Side-chain substitutions in a nanobody designed against a phage head-tail adaptor

The target is a bacteriophage head-tail adaptor protein from the Rhizobium/Agrobacterium group, or possibly one domain of it. The binder is a 124-residue nanobody, numbered sequentially along its chain rather than by an antibody scheme. All structures and binding changes described here come from computation, not laboratory measurement.

Target sequence: MRSGKLDALITLQVATNATQPDGAVISEWSDFAKVRAEIIESGTERFFRAYGATDEDLTVFRIRYVPGLLMAHRILFNEKRFRIEHLTEIRRKRGWEIRAVSI

Starting nanobody: QVQLQESGGGLVQPGGSLRLSCAASGRTSDNFPMGWFRQAPGKGREFVASIVWLTGFTDYTDSVKGRFTISRDNAKNTMYLQMNNLKPEDTATYYCARSPVGGTQTRAERYDHWGQGTQVTVSS

Computed backbone of the complex, before any changes:
């Protein structure tokens, strides 16, 4: 992890369900960490989904270790929301490499 | 089951300081936020501050930013609220609480365990 490149501020978010007055269940997101990230890669990539192929904007973030980070979490960066596509832990608890697509 | 107990409240003059403690006992969870709420007479419970236990991430209501500091001591299973530069508006019963949601929450309905409360009175 190169600390001199950690200049993007990102927020890590976790979802919980909220029941609306009409009985509908929606996801409600809350913050659980705010960290500096290095942006390693950014660009449009083709993804193959159950409903067909899509072109999506991929960003790869590298951060120092955050305990409890899961695929179900999301990233907020520059007022954009990112779905996590892949998580790789960098060595034992040194950091994370996060491949995420804007949604 | 989790039990929460606040302490450290009292009477203080404006500009003074207090430190509240919230000791947690019973079954523990490392990934749930804890928070402080306050309730003045005739009002609902107001969010003051929260901390995500696992990450140390904190959030504060605007009126206390720069004056209050939430912290935790993992070894003692205790959350603290350091309150500096206290104002008469800070007078309330202060409650600690724990949420089963993994991120910070400002709404009292998201917290499922509550302490009994400790009184803080700031009197000129």
């Amino acid at each position: 992890m190169r600390s001199g490149k950690l200049d993007a501020l990102i927020t890590l978010q976790v979802a919980t369900n909220a029941t609306q007055p009409d009985g509908a269940v929606i996801s409600e997101w809350s913050d659980f960490a705010k960290v500096r990230a290095e942006i390693i890669e950014s660009g449009t990539e083709r993804f193959f989904r159950a409903y067909g192929a899509t072109d999506e904007d991929l960003t790869v973030f590298r951060i120092r270790y955050v305990p409890g980070l899961l695929m179900a979490h999301r990233i907020l960066f520059n007022e954009k929301r990112f779905r996590i596509e892949h998580l790789t832990e960098i060595r034992r608890k040194r950091g994370w490499e996060i491949r995420a697509v804007s949604i | 089951q989790v039990q929460l107990q606040e302490s450290g409240g009292g009477l203080v003059q404006p500009g003074g300081s207090l430190r509240l403690s919230c000791a947690a006992s019973g079954r523990t969870s490392d990934n749930f936020p804890m928070g402080w709420f306050r309730q003045a007479p005739g009002k609902g419970r107001e969010f003051v501050a929260s901390i995500v236990w696992l990450t140390g991430f904190t959030d504060y209501t605007d009126s206390v930013k720069g004056r209050f500091t939430i912290s935790r001591d993992n070894a003692k299973n205790t959350m603290y609220l350091q309150m500096n530069n206290l104002k008469p508006e800070d007078t309330a019963t202060y409650y600690c609480a724990r949420s089963p949601v993994g991120g910070t929450q400002t709404r009292a309905e998201r917290y499922d365990h509550w302490g009994q409360g400790t009184q803080v009175t700031v009197s000129s």

The target site comprises strand residues V14, T16 to A18, E28 and S30 to K34, with loop residues V66 to G68 and L70. In the starting model, the nanobody's CDR2 loop covers target D31 to K34 and P67, while CDR3 meets target T16, E28, S30 and D31. Each variant is built on, and compared with, the best design so far, called the parent sequence.

With V to Y at position 52, in CDR2, the binder is predicted to grip the target far less well. The valine rests against target F32, whereas the tyrosine variant cannot be placed reliably on the target. A large ring probably does not fit the space that valine fills.

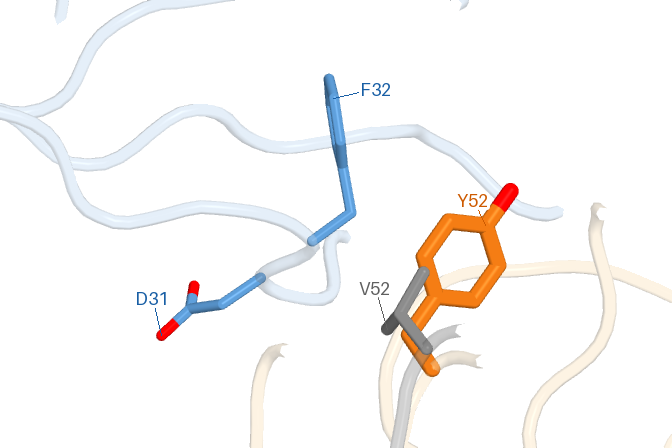
V to Y at position 52 with target D31 and F32; in the close-ups, old side chains are gray, new ones orange and target residues blue. In every panel, a dashed line is a polar contact in that particular model; a bond that most other predictions lack is treated as absent in the text.

If we introduce G to L at position 103, in CDR3, we see much looser predicted binding. The glycine only grazes target V14, S30, D31 and F32, and with leucine no dependable binding mode emerges. Such light contact may mark a close approach that leaves no room for a side chain.

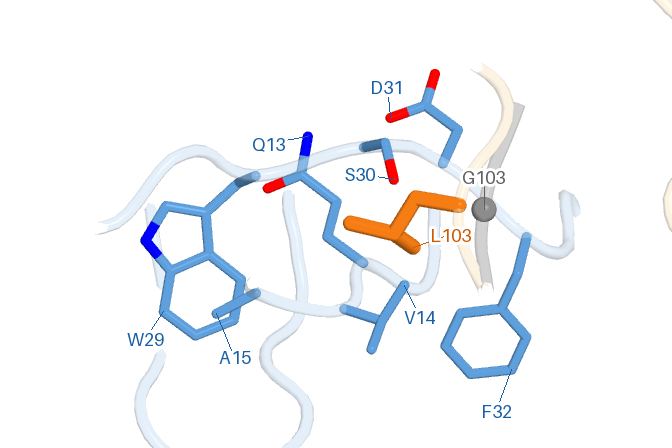
G to L at position 103, laid onto the parent's pose, with target Q13 to A15 and W29 to F32.

A binder with P to A at position 33, in CDR1, is a stronger predicted hit than the parent sequence. Neither residue makes lasting contact with the target, but binder R110 now packs against target T16. Removing proline's backbone constraint may let neighboring loops settle differently, though the contacts do not establish this. The variant becomes the parent sequence.

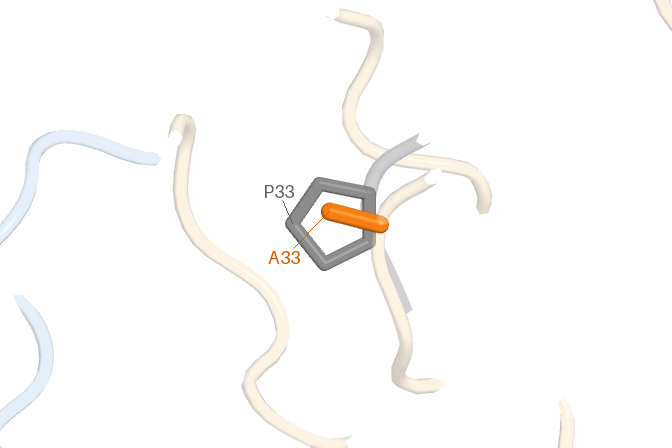
P to A at position 33, with no target residue near enough to be drawn.

For predicted binding, T to S at position 104, in CDR3, is of little consequence. Serine keeps the main-chain hydrogen bond with target D31, although another bond to that residue's backbone disappears, as does the packing of binder R110 on target T16. Threonine's methyl group appears dispensable, but the parent sequence is retained.

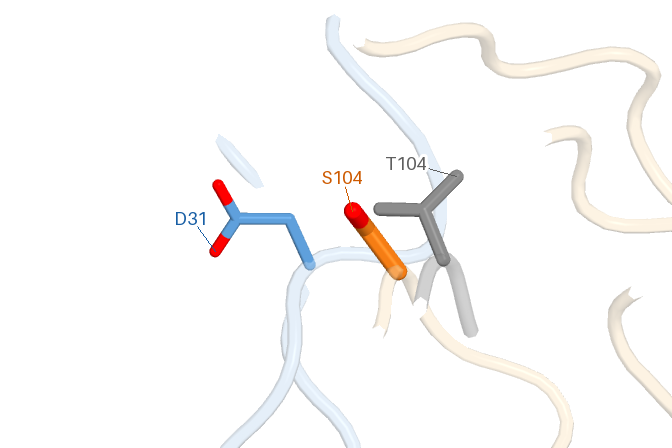
T to S at position 104 with target D31.

With T to Y at position 55 in CDR2 and G to T at position 102 in CDR3, the modelled grip is far worse. Binder T55 lies against target F32 and hydrogen-bonds to its backbone, while binder G102 brushes target V14 and F32. The variant has no well-defined pose. Both substitutions add bulk near target F32, and either could be responsible.

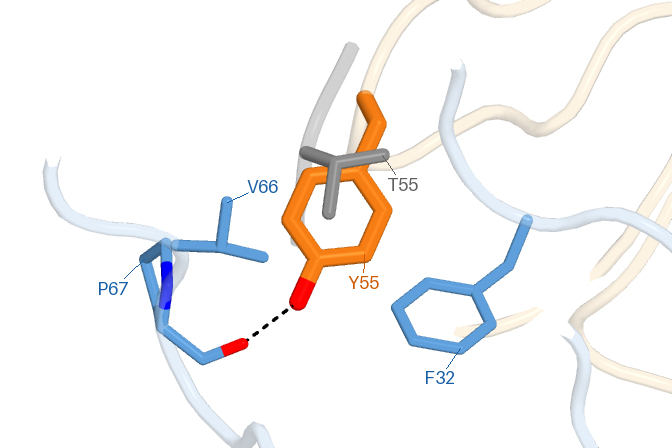
T to Y at position 55 with target F32, V66 and P67.

If we introduce G to Y at position 103, the expected binding is much looser. As with leucine, glycine's light contact with the target strands gives way to an uncertain placement. Aliphatic and aromatic replacements fare alike, suggesting a need for glycine's small size or its backbone freedom.

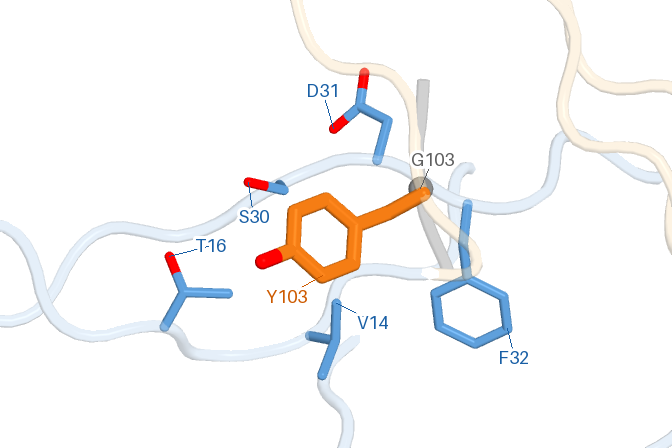
G to Y at position 103 with target V14, T16 and S30 to F32.

A binder with F to L at position 57 in CDR2 and R to K at position 107 in CDR3 is a stronger computed hit than the parent sequence. Leucine covers target D31 to K34 as phenylalanine does, and lysine preserves arginine's salt bridge to target E28. Each substitution keeps the chemistry while trimming the side chain. The unchanged contacts do not explain the gain, and neither substitution can be credited alone. Both are carried into the new parent sequence.

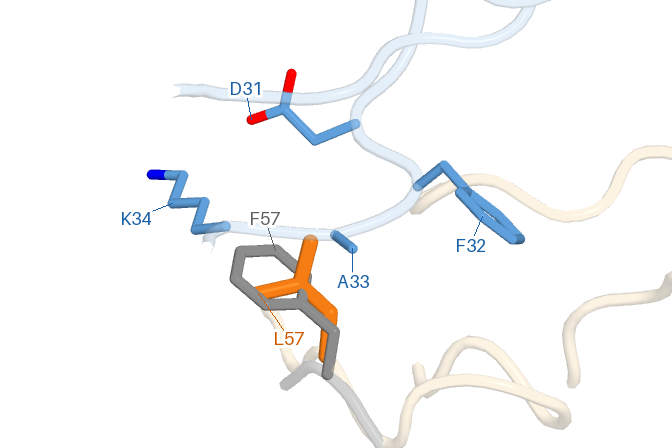
F to L at position 57 with target D31 to K34.

For predicted binding, combining T to N at position 55 with L to Y at position 57 is very harmful. Asparagine keeps the hydrogen bond to the target F32 backbone but trades packing on target F32 and A33 for P67. Tyrosine covers the same stretch as leucine, and binder T104 gains a bond to the target D31 backbone. The altered packing at position 55 may matter, but the contacts hardly account for so large a loss.

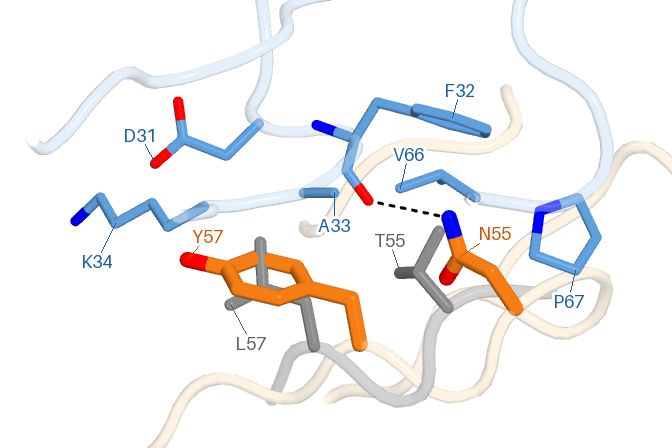
L to Y at position 57 and T to N at position 55, with target D31 to K34, V66 and P67.

With T to Y at position 104 and K to Y at position 107, the binder is expected to grip far less well. Binder Y104 keeps the main-chain bond and packs on target D31, but uncharged Y107 gives up the salt bridge to target E28 and finds no stable replacement. The nanobody shifts, separating its V101 from target V14 and its R110 from target T16. The lost charge pair is a plausible cause, although bulk at position 104 may contribute.

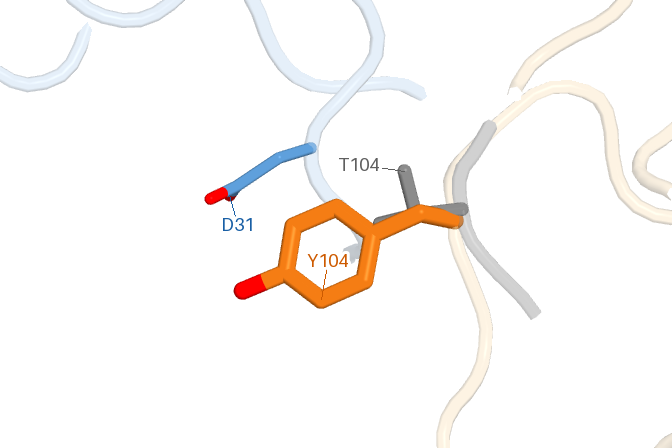
T to Y at position 104 with target D31.

If we introduce T to V at position 55 and G to W at position 102, we see much looser modelled binding, with no reliable pose. Valine resembles threonine in shape but lacks the hydroxyl that may bond to the target F32 backbone. Tryptophan puts the largest side chain where glycine skims target V14, D31 and F32. Their effects cannot be separated.

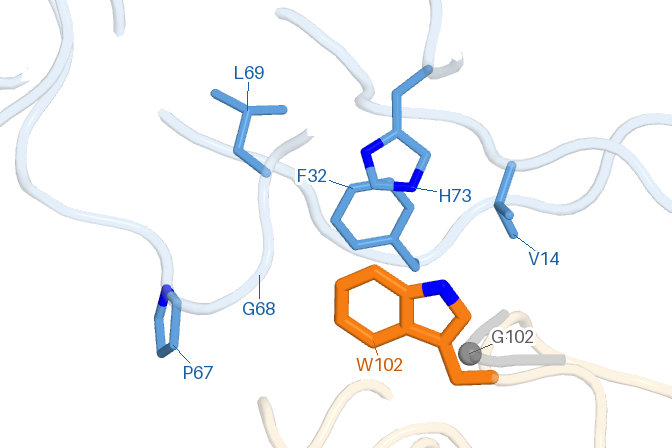
G to W at position 102 with target V14, F32, P67 to L69 and H73.

A binder with L to M at position 54 in CDR2 and G to L at position 103 is a far weaker predicted hit. Binder L54 rests on target P67 in the parent sequence, but the variant finds no settled position. Leucine at position 103 has the same effect by itself in an earlier parent, so this result says little about methionine.

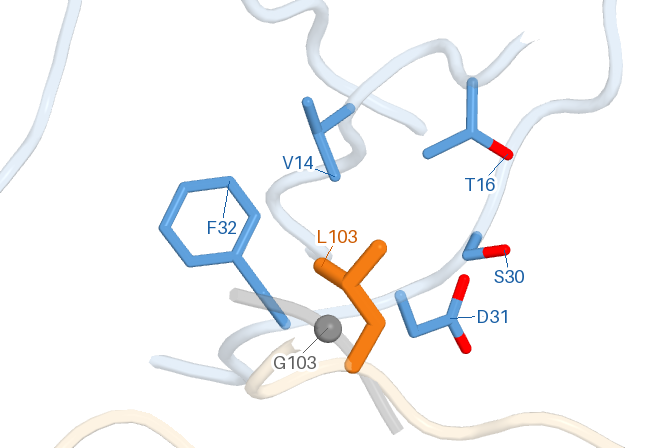
G to L at position 103 with target V14, T16 and S30 to F32.

For computed binding, L to R at position 54 together with T to D at position 104 is strongly detrimental. The nanobody adopts a different pose. Instead of packing on target P67, its residue 54 hydrogen-bonds to target T16 and forms a salt bridge with E28. Binder D104 loses the main-chain bond to target D31 and only brushes K34. Charge may suit neither original setting, since target P67 is nonpolar and D31 would tend to repel another aspartate.

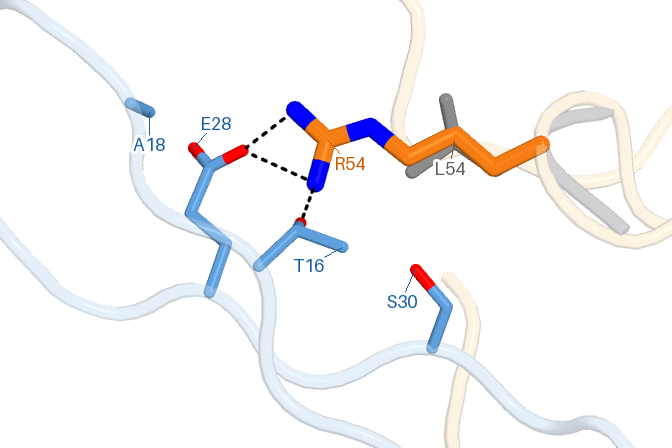
L to R at position 54, with the old binder laid onto the new pose and target T16, A18, E28 and S30.

With L to I at position 57, the predicted grip is worse. Both isomers lie across target D31 to K34, so the contacts give no explanation. Isoleucine branches closer to the backbone, which may fit this strand surface less comfortably.

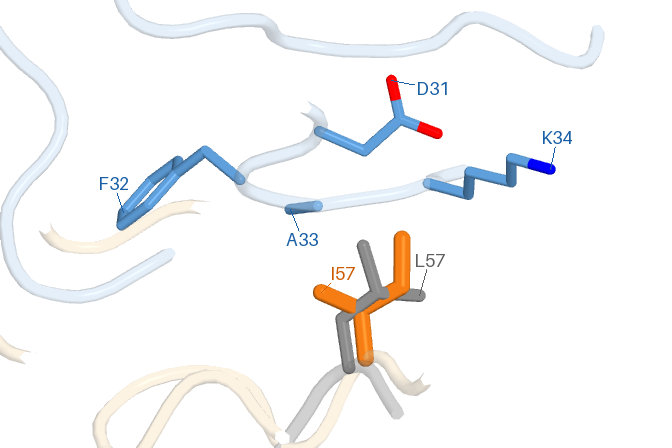
L to I at position 57 with target D31 to K34.

If we introduce L to V at position 57, predicted binding is looser. The shorter valine still meets target F32 to K34 but no longer packs on D31. Binder V52 also loses its packing on target F32, while binder T104 gains a bond to the target D31 backbone. Valine shares isoleucine's early branch, supporting the inference that shape matters here as well as hydrophobicity.

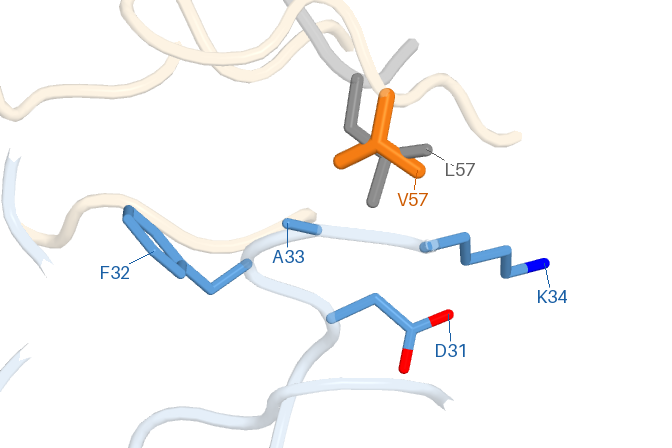
L to V at position 57 with target D31 to K34.

A binder with L to F at position 54 is a predicted hit comparable to the parent sequence. Phenylalanine keeps leucine's contact with target P67 and extends to G68. This loop seems to have room for a larger hydrophobic partner without rewarding it, and leucine stays.

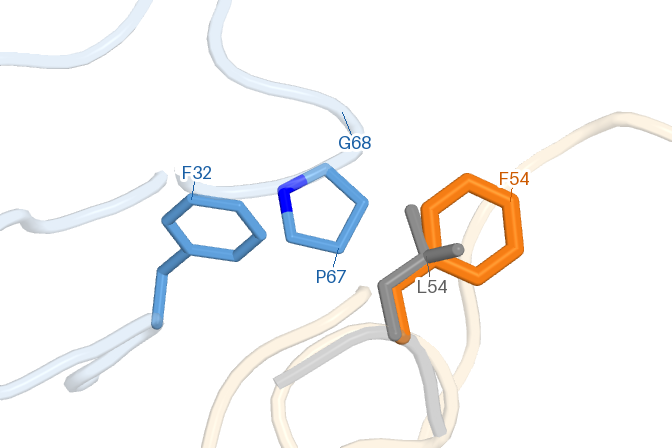
L to F at position 54 with target F32, P67 and G68.

For modelled binding, R to K at position 110, in CDR3, makes little difference. Like arginine, lysine packs on target T16, hydrogen-bonds to the target N17 backbone and pairs with target E28. A long side chain with a positive tip appears sufficient. The parent sequence keeps arginine.

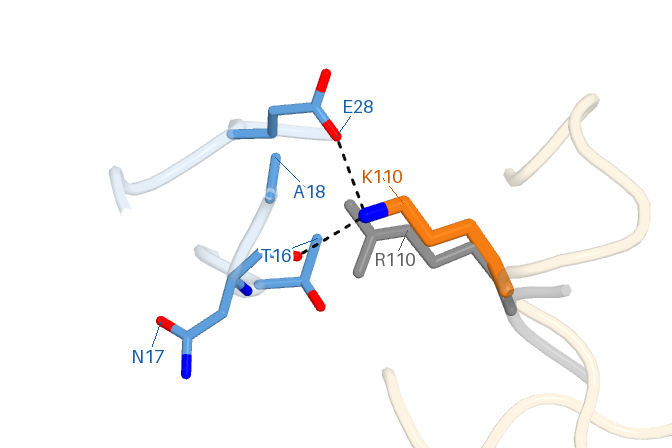
R to K at position 110 with target T16 to A18 and E28.

With V to F at position 52 and T to F at position 104, the computed grip is far worse. No dependable pose remains to preserve valine's packing on target F32 or threonine's bond with target D31. The result agrees with the earlier tyrosine at position 52, although either ring could be the obstacle.

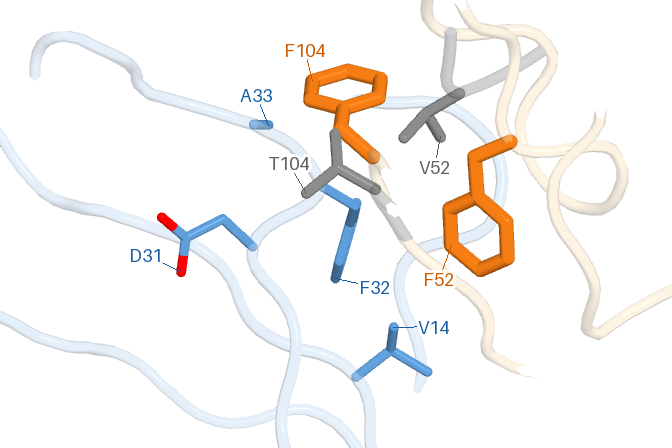
V to F at position 52 and T to F at position 104, with target V14 and D31 to A33.

If we introduce L to F at position 57 and T to P at position 104, we expect much looser binding. Leucine's packing along target D31 to K34 and threonine's main-chain bond give way to an uncertain placement. Phenylalanine is accommodated at position 57 in the starting design, so proline is the likelier cause. It stiffens the backbone and lacks an amide hydrogen, either of which could disrupt pairing with target D31.

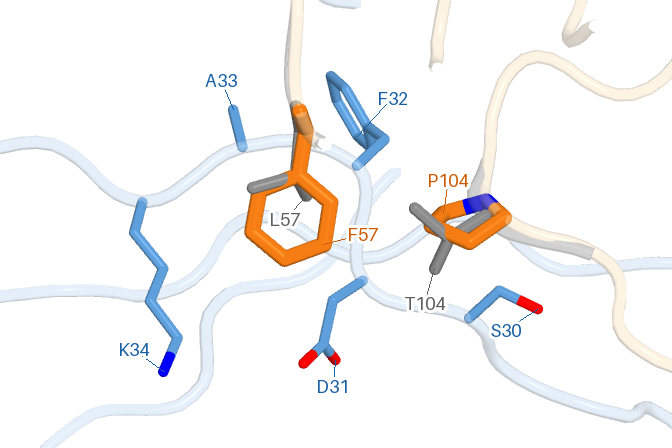
L to F at position 57 and T to P at position 104, with target S30 to K34.

A binder with V to P at position 101, in CDR3, is a far weaker predicted hit than the parent sequence. Valine packs against target V14 and T16, whereas the proline variant cannot be positioned with confidence. The residues are similar in size, so proline's restriction of the loop backbone is the more probable explanation.

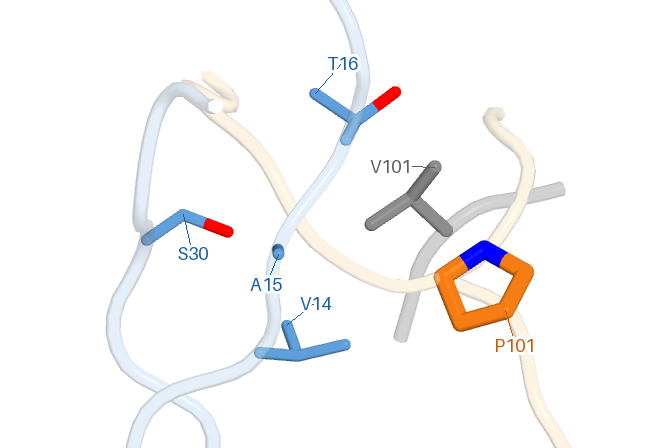
V to P at position 101, laid onto the parent's pose, with target V14 to T16 and S30.

The best design overall carries P to A at position 33, F to L at position 57 and R to K at position 107. It is predicted to bind far better than the starting nanobody, though its modelled interface is only moderately certain.

Final nanobody: QVQLQESGGGLVQPGGSLRLSCAASGRTSDNFAMGWFRQAPGKGREFVASIVWLTGLTDYTDSVKGRFTISRDNAKNTMYLQMNNLKPEDTATYYCARSPVGGTQTKAERYDHWGQGTQVTVSS

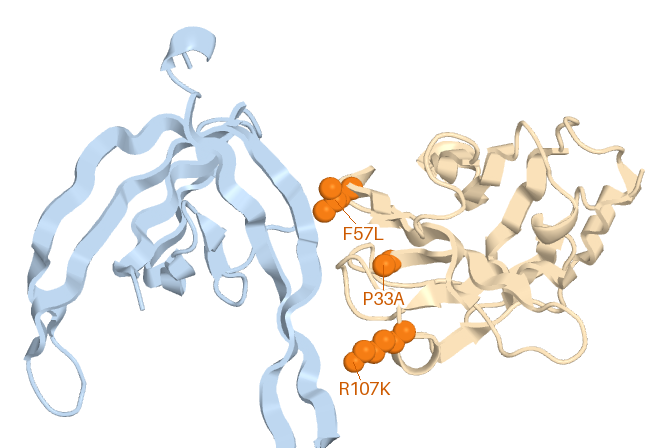
The final complex, with the target pale blue, the binder pale orange and side chains that differ from the start as orange spheres.

The predictions favor a binder that fits closely along target S30 to K34. In CDR2, this means a compact valine at position 52 against target F32, threonine at 55 bonding to that residue's backbone, and leucine at 57 in preference to isoleucine or valine. Position 54 takes leucine or phenylalanine against target P67. Away from the interface, alanine is preferred to proline at binder position 33.

In CDR3, the favored pattern is valine at position 101 against target V14 and T16, glycines at 102 and 103, and threonine or serine at 104 for main-chain pairing with target D31. Binder Q105, never varied, hydrogen-bonds to target S30. Lysine at 107 and either arginine or lysine at 110 supply positive partners for target E28.

The clearest things to avoid, by these predictions, are an aromatic ring at binder position 52, a large side chain at 103 and proline at 101. Enlarging residue 102, replacing T55, putting charge at 54, placing a ring or charge at 104 and removing the charge at 107 are also suspect, although each is tested only alongside another substitution.